A methionine on a helix was the landmark of this site, which also offered a pair of phenylalanines and a loop rich in prolines and acidic residues. The target was a cupin type-2 domain-containing protein from Pseudomonadota, and its partner a 64-residue minibinder. All structures and binding effects here were computed, and only experiments could confirm them.

Target sequence: MPGPGETSLAIYDFPPDTVMQNPTDVGQMIEELGGALPGLFECFEPDHPGMHTTPTIDYGILLQGELWLELDNGEQKLIRPGEIVIQRGTRHAWRNKSDQIARALFVMIGMKRD

Starting binder: MKIALLYKEPNFIAVFVKFRDNLFFVQISKENGIVRSNFYPVKGDGSLSEEDKREIQREAEKYL

This is the structural model for those sequences.
């Protein structure tokens, strides 16, 4: 997780959400998350699947596949390749409801607390 | 221990669990009244005693 004013850039591959049910298919997901998740895990909610809030401004662009952005109150928006999402410390989750890998690039910029 | 819910279906959940500086991906399922779990190390040395596994399952299955 980037500190205040610092930036990070990463490309993440999101497997279909159903991969989490199949242990033989989760290996690559676990490897990618093992690199990213230690800093991100603390921002995840314990009882709402995948929902998290980071102290960052996030610029995300979908490169391949499709993702649904879930916001507060269950609102969901479909994001397609080429579309850009800007998140300013918002509570959100990413859902891959397709049967294909979705690839997205994220630039995260650390925010000052107050 | 800290638990983050990642995925939920009827009778199945996937969670990340932080347990003693180690991070695990854990699948919990329920079939015919029987609860089963699978543990995948994500970060750390990945060791868990059978007693630790039972403790984690007991806490995580509350999210089923």
């Amino acid at each position: 997780m980037p500190g205040p004013g610092e930036t990070s850039l990463a490309i993440y591959d999101f497997p279909p959400d159903t991969v989490m049910q199949n242990p033989t298919d989760v290996g690559q997901m676990i490897e990618e998350l093992g690199g990213a998740l230690p800093g991100l895990f603390e921002c995840f909610e314990p009882d709402h699947p995948g929902m998290h809030t980071t102290p960052t401004i996030d610029y995300g662009i979908l490169l391949q596949g499709e993702l649904w952005l879930e916001l507060d109150n269950g609102e969901q928006k479909l994001i397609r390749p080429g579309e850009i999402v800007i998140q300013r410390g918002t509570r959100h989750a990413w859902r891959n409801k397709s049967d294909q890998i979705a690839r997205a690039l994220f630039v995260m910029i650390g925010m000052k607390r107050d | 221990m800290k638990i983050a819910l990642l995925y939920k279906e009827p009778n199945f959940i996937a969670v990340f669990v932080k347990f003693r500086d180690n991070l695990f991906f854990v699948q919990i399922s329920k079939e015919n009244g029987i609860v089963r779990s699978n543990f995948y190390p994500v970060k750390g040395d990945g060791s868990l005693s059978e007693e630790d596994k039972r403790e984690i399952q007991r806490e995580a299955e509350k999210y089923l």

Round one combined Y7R and K8W, which were predicted to make the binder less potent than the starting design, the first incumbent. Both sat on the binder's first strand. Neither design had a reliable placement on the target, so contacts could not explain the decline.

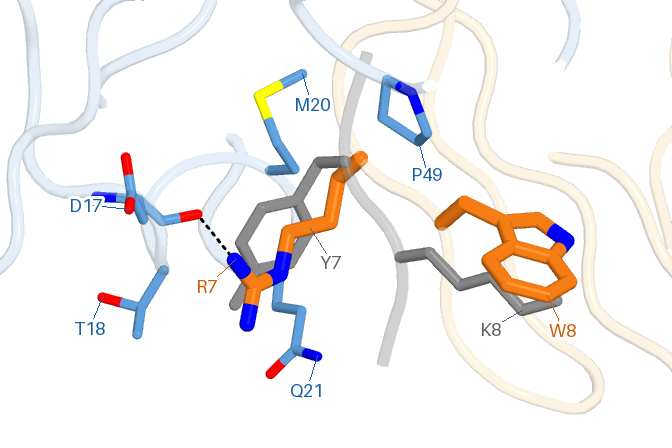
Y7R and K8W, with old side chains gray, new ones orange, and target Asp17, Thr18, Met20, Gln21 and Pro49 blue. Only one of the repeated predictions is pictured each time, with dashes for its possible hydrogen bonds; the text counts only contacts that most of the models share.

In round two, F16V made the binder far better at holding the target, according to the prediction, and was kept. A defined complex appeared, with binder Val16, on the second strand, against target Ile30 and Phe41. Valine plausibly fitted a hydrophobic patch where phenylalanine had been too bulky.

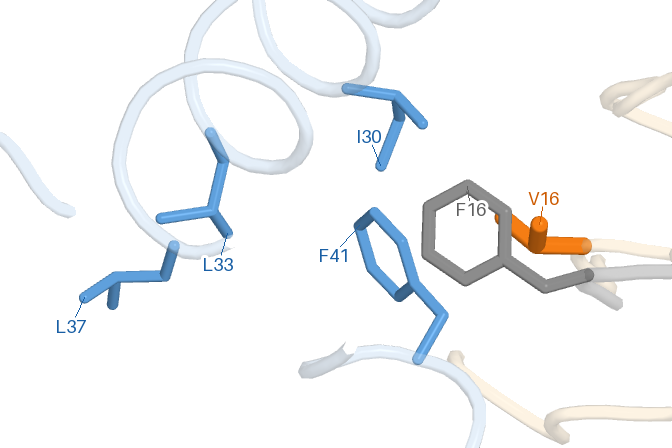
F16V with target Ile30, Leu33, Leu37 and Phe41.

Round three's A14V was expected to weaken the complex greatly. Binder Ala14, also on the second strand, had only grazed target Met20, yet with valine no convincing arrangement remained. There was probably little room for a branched side chain.

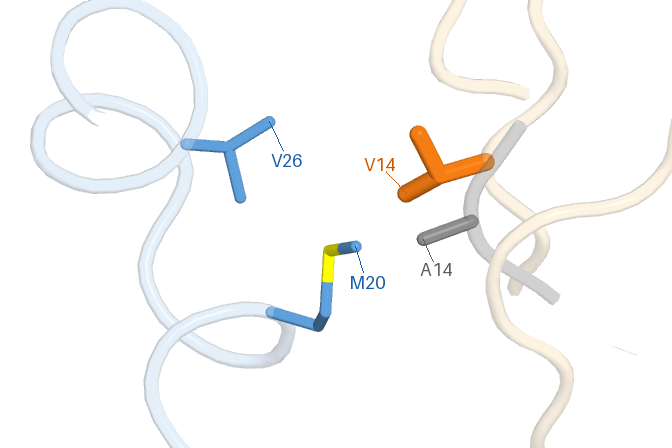
A14V with target Met20 and Val26.

L5I and Q27K, in round four, left the binder much less potent in the prediction. Binder Leu5, on the first strand, had lain along target Pro46 through Pro49, making backbone-to-backbone hydrogen bonds with Glu45 and Gly50. Binder Gln27, on the third strand, had touched target Pro23 and hydrogen-bonded to the backbone of Met20 and Gln21. Either substitution could explain why the variant found no settled position.

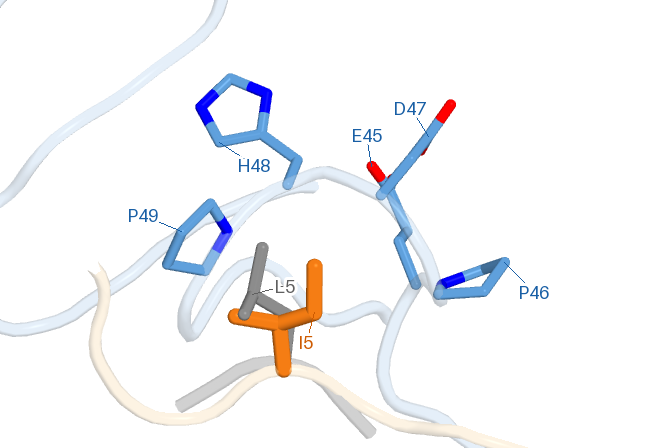
L5I with target Glu45 through Pro49.

Round five paired A4K with Y7A, and the computed hold became far worse, with no dependable complex. Binder Ala4 had nestled against target Phe41 and Phe44, while binder Tyr7 had covered target Asp17, Thr18, Met20 and Gln21, hydrogen-bonding to the last. A long, charged lysine seemed ill suited to the aromatic patch, though losing the tyrosine may also have mattered.

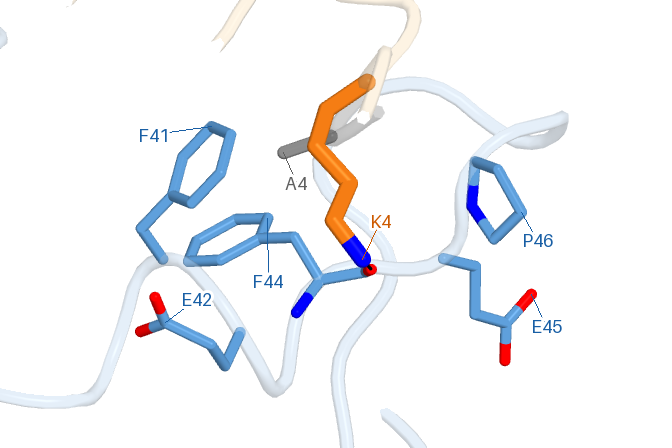
A4K with target Phe41, Glu42, Phe44, Glu45 and Pro46.

In round six, I3Y and K8M were expected to weaken the complex sharply. Binder Ile3 and Lys8 had rested on target Pro46 and Pro49, respectively. The variant could not be placed reliably, perhaps because the first strand no longer matched that loop, but neither substitution was isolated.

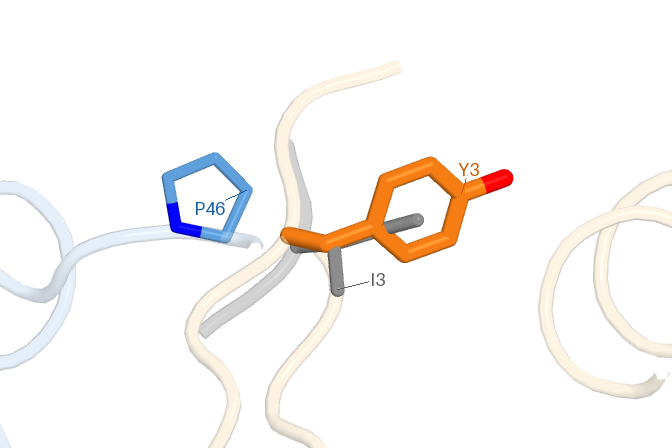
I3Y with target Pro46.

Round seven brought L23N and Q27R, which raised predicted potency and were carried forward. On the binder's third strand, Leu23 had made no consistent contact, whereas Asn23 brushed target Phe41. Binder Arg27 stayed against target Pro23 without glutamine's hydrogen bonds. Binder Tyr7 lost its contact with target Thr18 and its bond to Gln21, and binder Val42 left target Ile30. These changes, mostly losses, did not explain the gain.

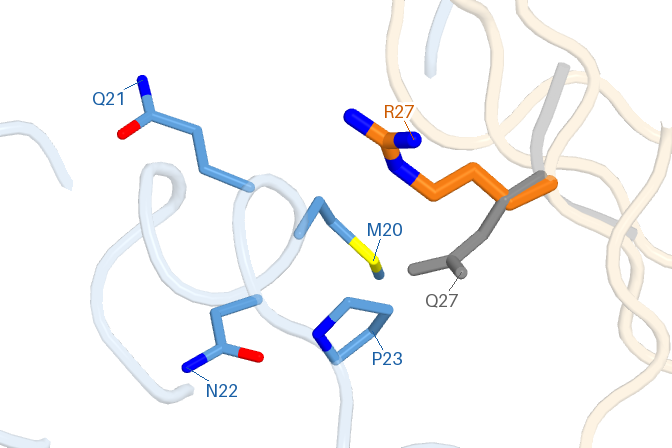
Q27R with target Met20, Gln21, Asn22 and Pro23.

Round eight retried A14V on the new incumbent, and the modelled hold was far worse. Binder Ala14 had by now settled against target Met20, and valine again left no defined complex, reinforcing the impression of a tight space.

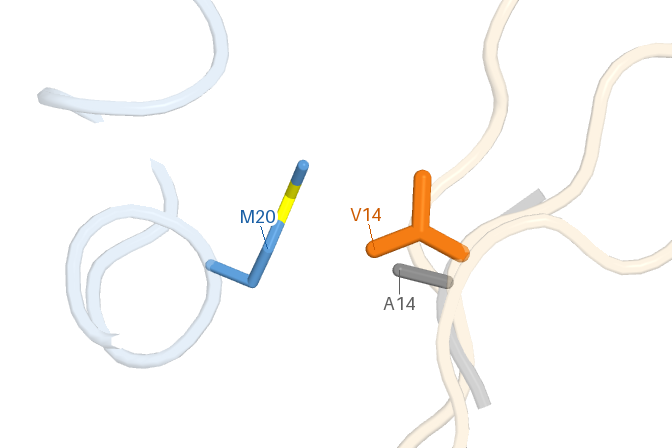
A14V with target Met20.

Y7H and R27K, in round nine, were expected to strengthen the complex, and both were retained. Binder His7 preserved tyrosine's contacts with target Asp17 and Met20 using a smaller ring. Binder Lys27 traded arginine's contact with target Pro23 for a hydrogen bond to the Gln21 backbone, and binder Tyr40 reached target Thr24. The new bond may have helped, although the credit could not be divided.

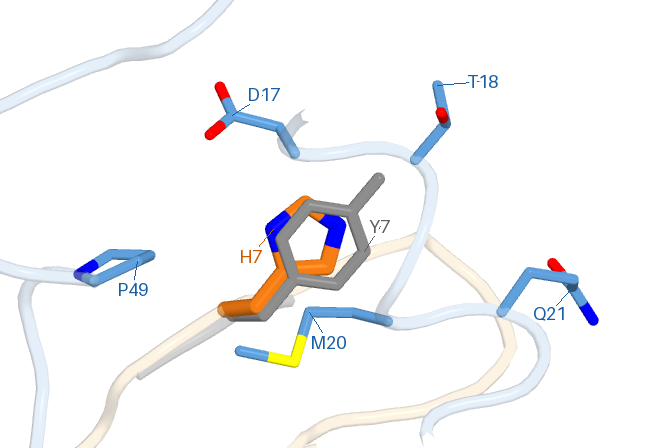
Y7H with target Asp17, Thr18, Met20, Gln21 and Pro49.

In round ten, K8D was predicted to render the binder far less potent than the incumbent. Binder Lys8 had leaned on target Pro49, and with aspartate the placement became uncertain. Aspartate lacks lysine's long hydrocarbon stretch, and its charge may have been unwelcome near an acidic loop.

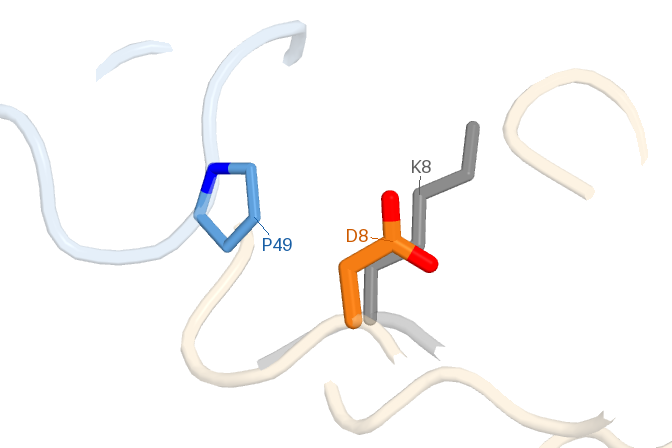
K8D with target Pro49.

Round eleven's K27S made the hold much worse, by the prediction. Binder Ser27 made no lasting contact, presumably being too short to reach the target Gln21 backbone as lysine had. Binder Val42 also lost target Gly27. New contacts, from binder Leu6 to target Ile30 and from binder Glu9 to target Gln21, including a hydrogen bond, did not compensate.

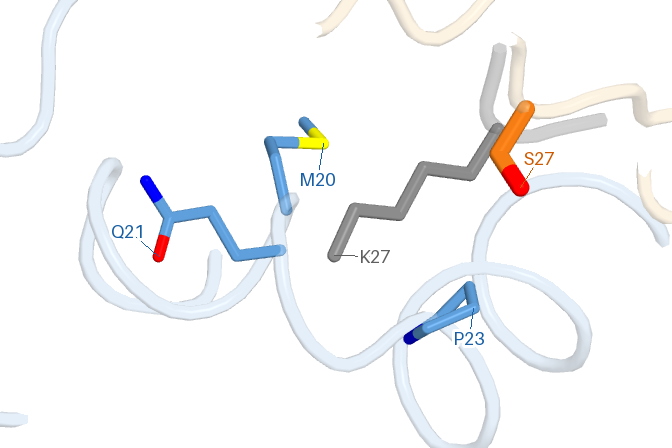
K27S with target Met20, Gln21 and Pro23.

L6F and Y40M, in round twelve, were expected to weaken the complex severely. Binder Leu6 had bridged target Met20 and Phe44, while Tyr40, on the binder's fourth strand, had covered target Pro23 and Thr24. No clear binding arrangement survived, which could reflect crowding by phenylalanine, loss of the tyrosine ring, or both.

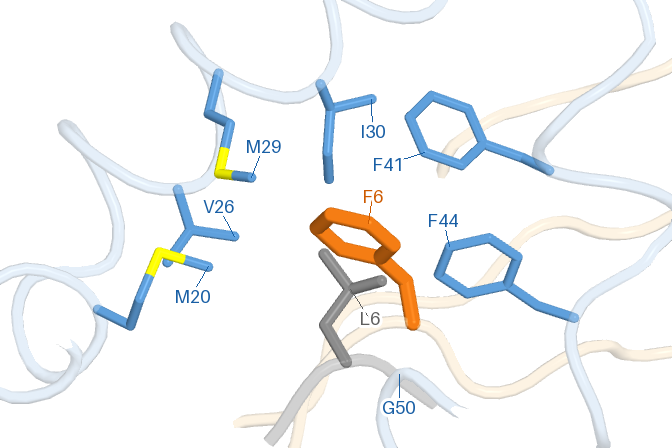
L6F with target Met20, Val26, Met29, Ile30, Phe41, Phe44 and Gly50.

Round thirteen joined L5D to Y63K, and predicted potency fell steeply, leaving no trustworthy complex. Binder Leu5 and Tyr63, the latter on the binder's helix, had both pressed on target Pro46 and Asp47. The substitutions removed nonpolar surface there, and aspartate may also have been repelled by the loop's acids.

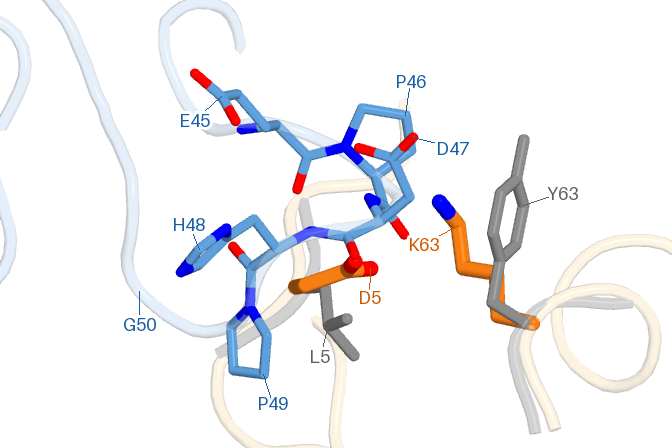
L5D and Y63K, laid onto the earlier design's pose, with target Glu45 through Gly50.

In round fourteen, F25H made the computed hold far worse. Binder Phe25, on the third strand, had spread across target Met20, Pro23, Val26, Gly27 and Ile30, whereas the variant had no secure placement. Histidine's smaller, polar ring probably matched this greasy surface poorly.

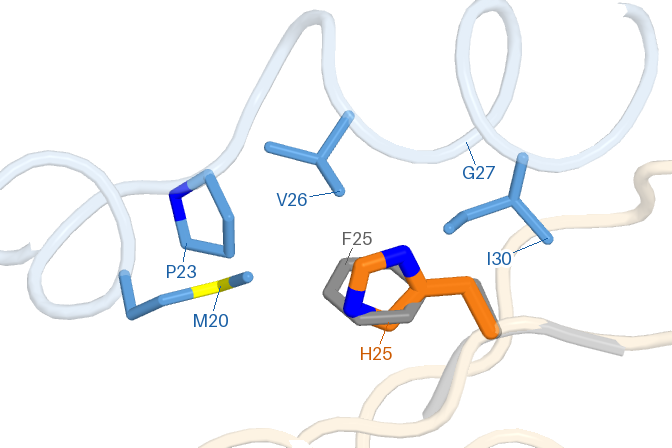
F25H, laid onto the earlier design's pose, with target Met20, Pro23, Val26, Gly27 and Ile30.

F12Y and Y63W, in round fifteen, were expected to weaken the complex greatly. Binder Phe12, on the second strand, had sat against target Met20 and Gln21, which tyrosine only skimmed, while binder Trp63 retained target Pro46 and Asp47. Binder Leu6 gained target Ile30, but binder His7, Lys8 and Phe25 lost target Asp17, Pro49 and Met20, respectively, suggesting a broader loosening.

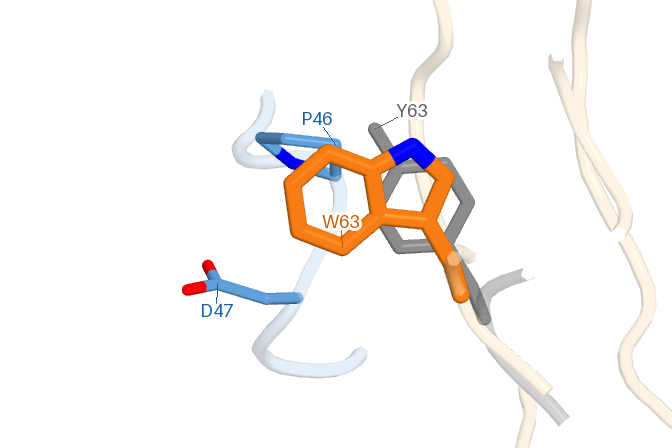
Y63W with target Pro46 and Asp47.

Round sixteen took Y63W alone, and the binder was predicted to be far less potent. Tryptophan kept tyrosine's contacts and added a hydrogen bond to the target Pro46 backbone, but binder Lys43 lost its backbone hydrogen bond to target Glu31. The larger ring may have shifted the binder. This substitution sufficed for a large decline, leaving the effect of F12Y unresolved.

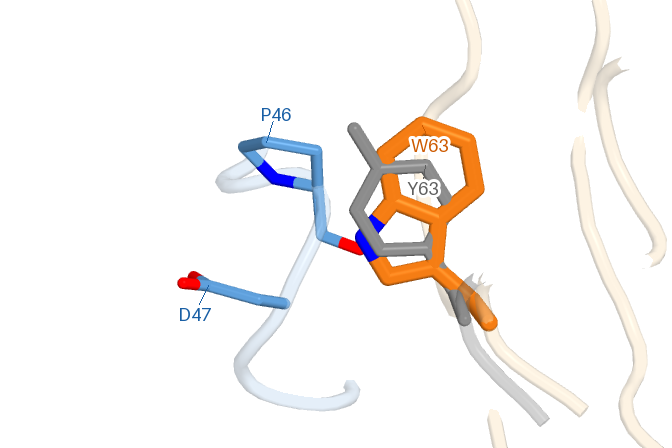
Y63W with target Pro46 and Asp47.

The best design overall was the incumbent from round nine, carrying Y7H, F16V, L23N and Q27K. It had a well-defined modelled interface and was predicted to bind far better than the start.

Final binder: MKIALLHKEPNFIAVVVKFRDNNFFVKISKENGIVRSNFYPVKGDGSLSEEDKREIQREAEKYL

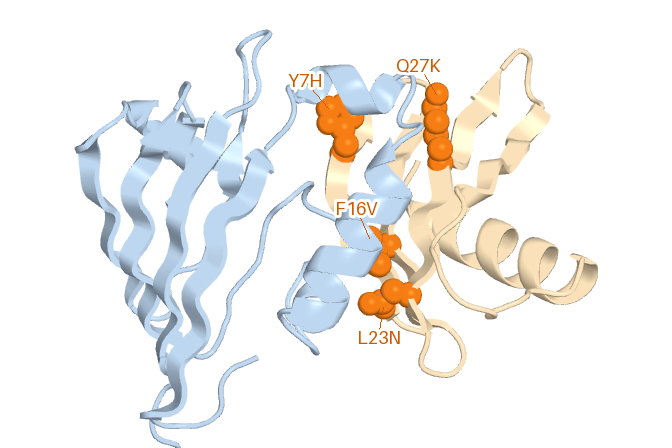
The whole final complex, with the target pale blue, the binder pale orange, and side chains that differ from the start as orange spheres.

The predictions favored closely fitted hydrophobic side chains over target Met20, Ile30, Phe41 and Phe44. On the binder, that meant Val16, the clearest single gain, together with small Ala4 and Ala14, Leu6, and the rings of Phe12 and Phe25. Binder Leu5 tied its backbone to the target's Glu45 to Gly50 loop, with binder Lys8 and Tyr63 resting on that loop's prolines. Around this core, the preferred design set binder His7 against target Asp17 and Met20, binder Tyr40 on target Pro23 and Thr24, and binder Lys18 in a salt bridge with target Glu42. Binder Lys27 supplied a long hydrogen-bond donor for the target Gln21 backbone.

Single substitutions in the binder argued against extra bulk at positions 14, 16 and 63, a polar ring at 25, an acid at 8 and a short side chain at 27. The predicted preferences at 4, 5, 6, 7, 12 and 40 were less certain, because those positions changed only in pairs.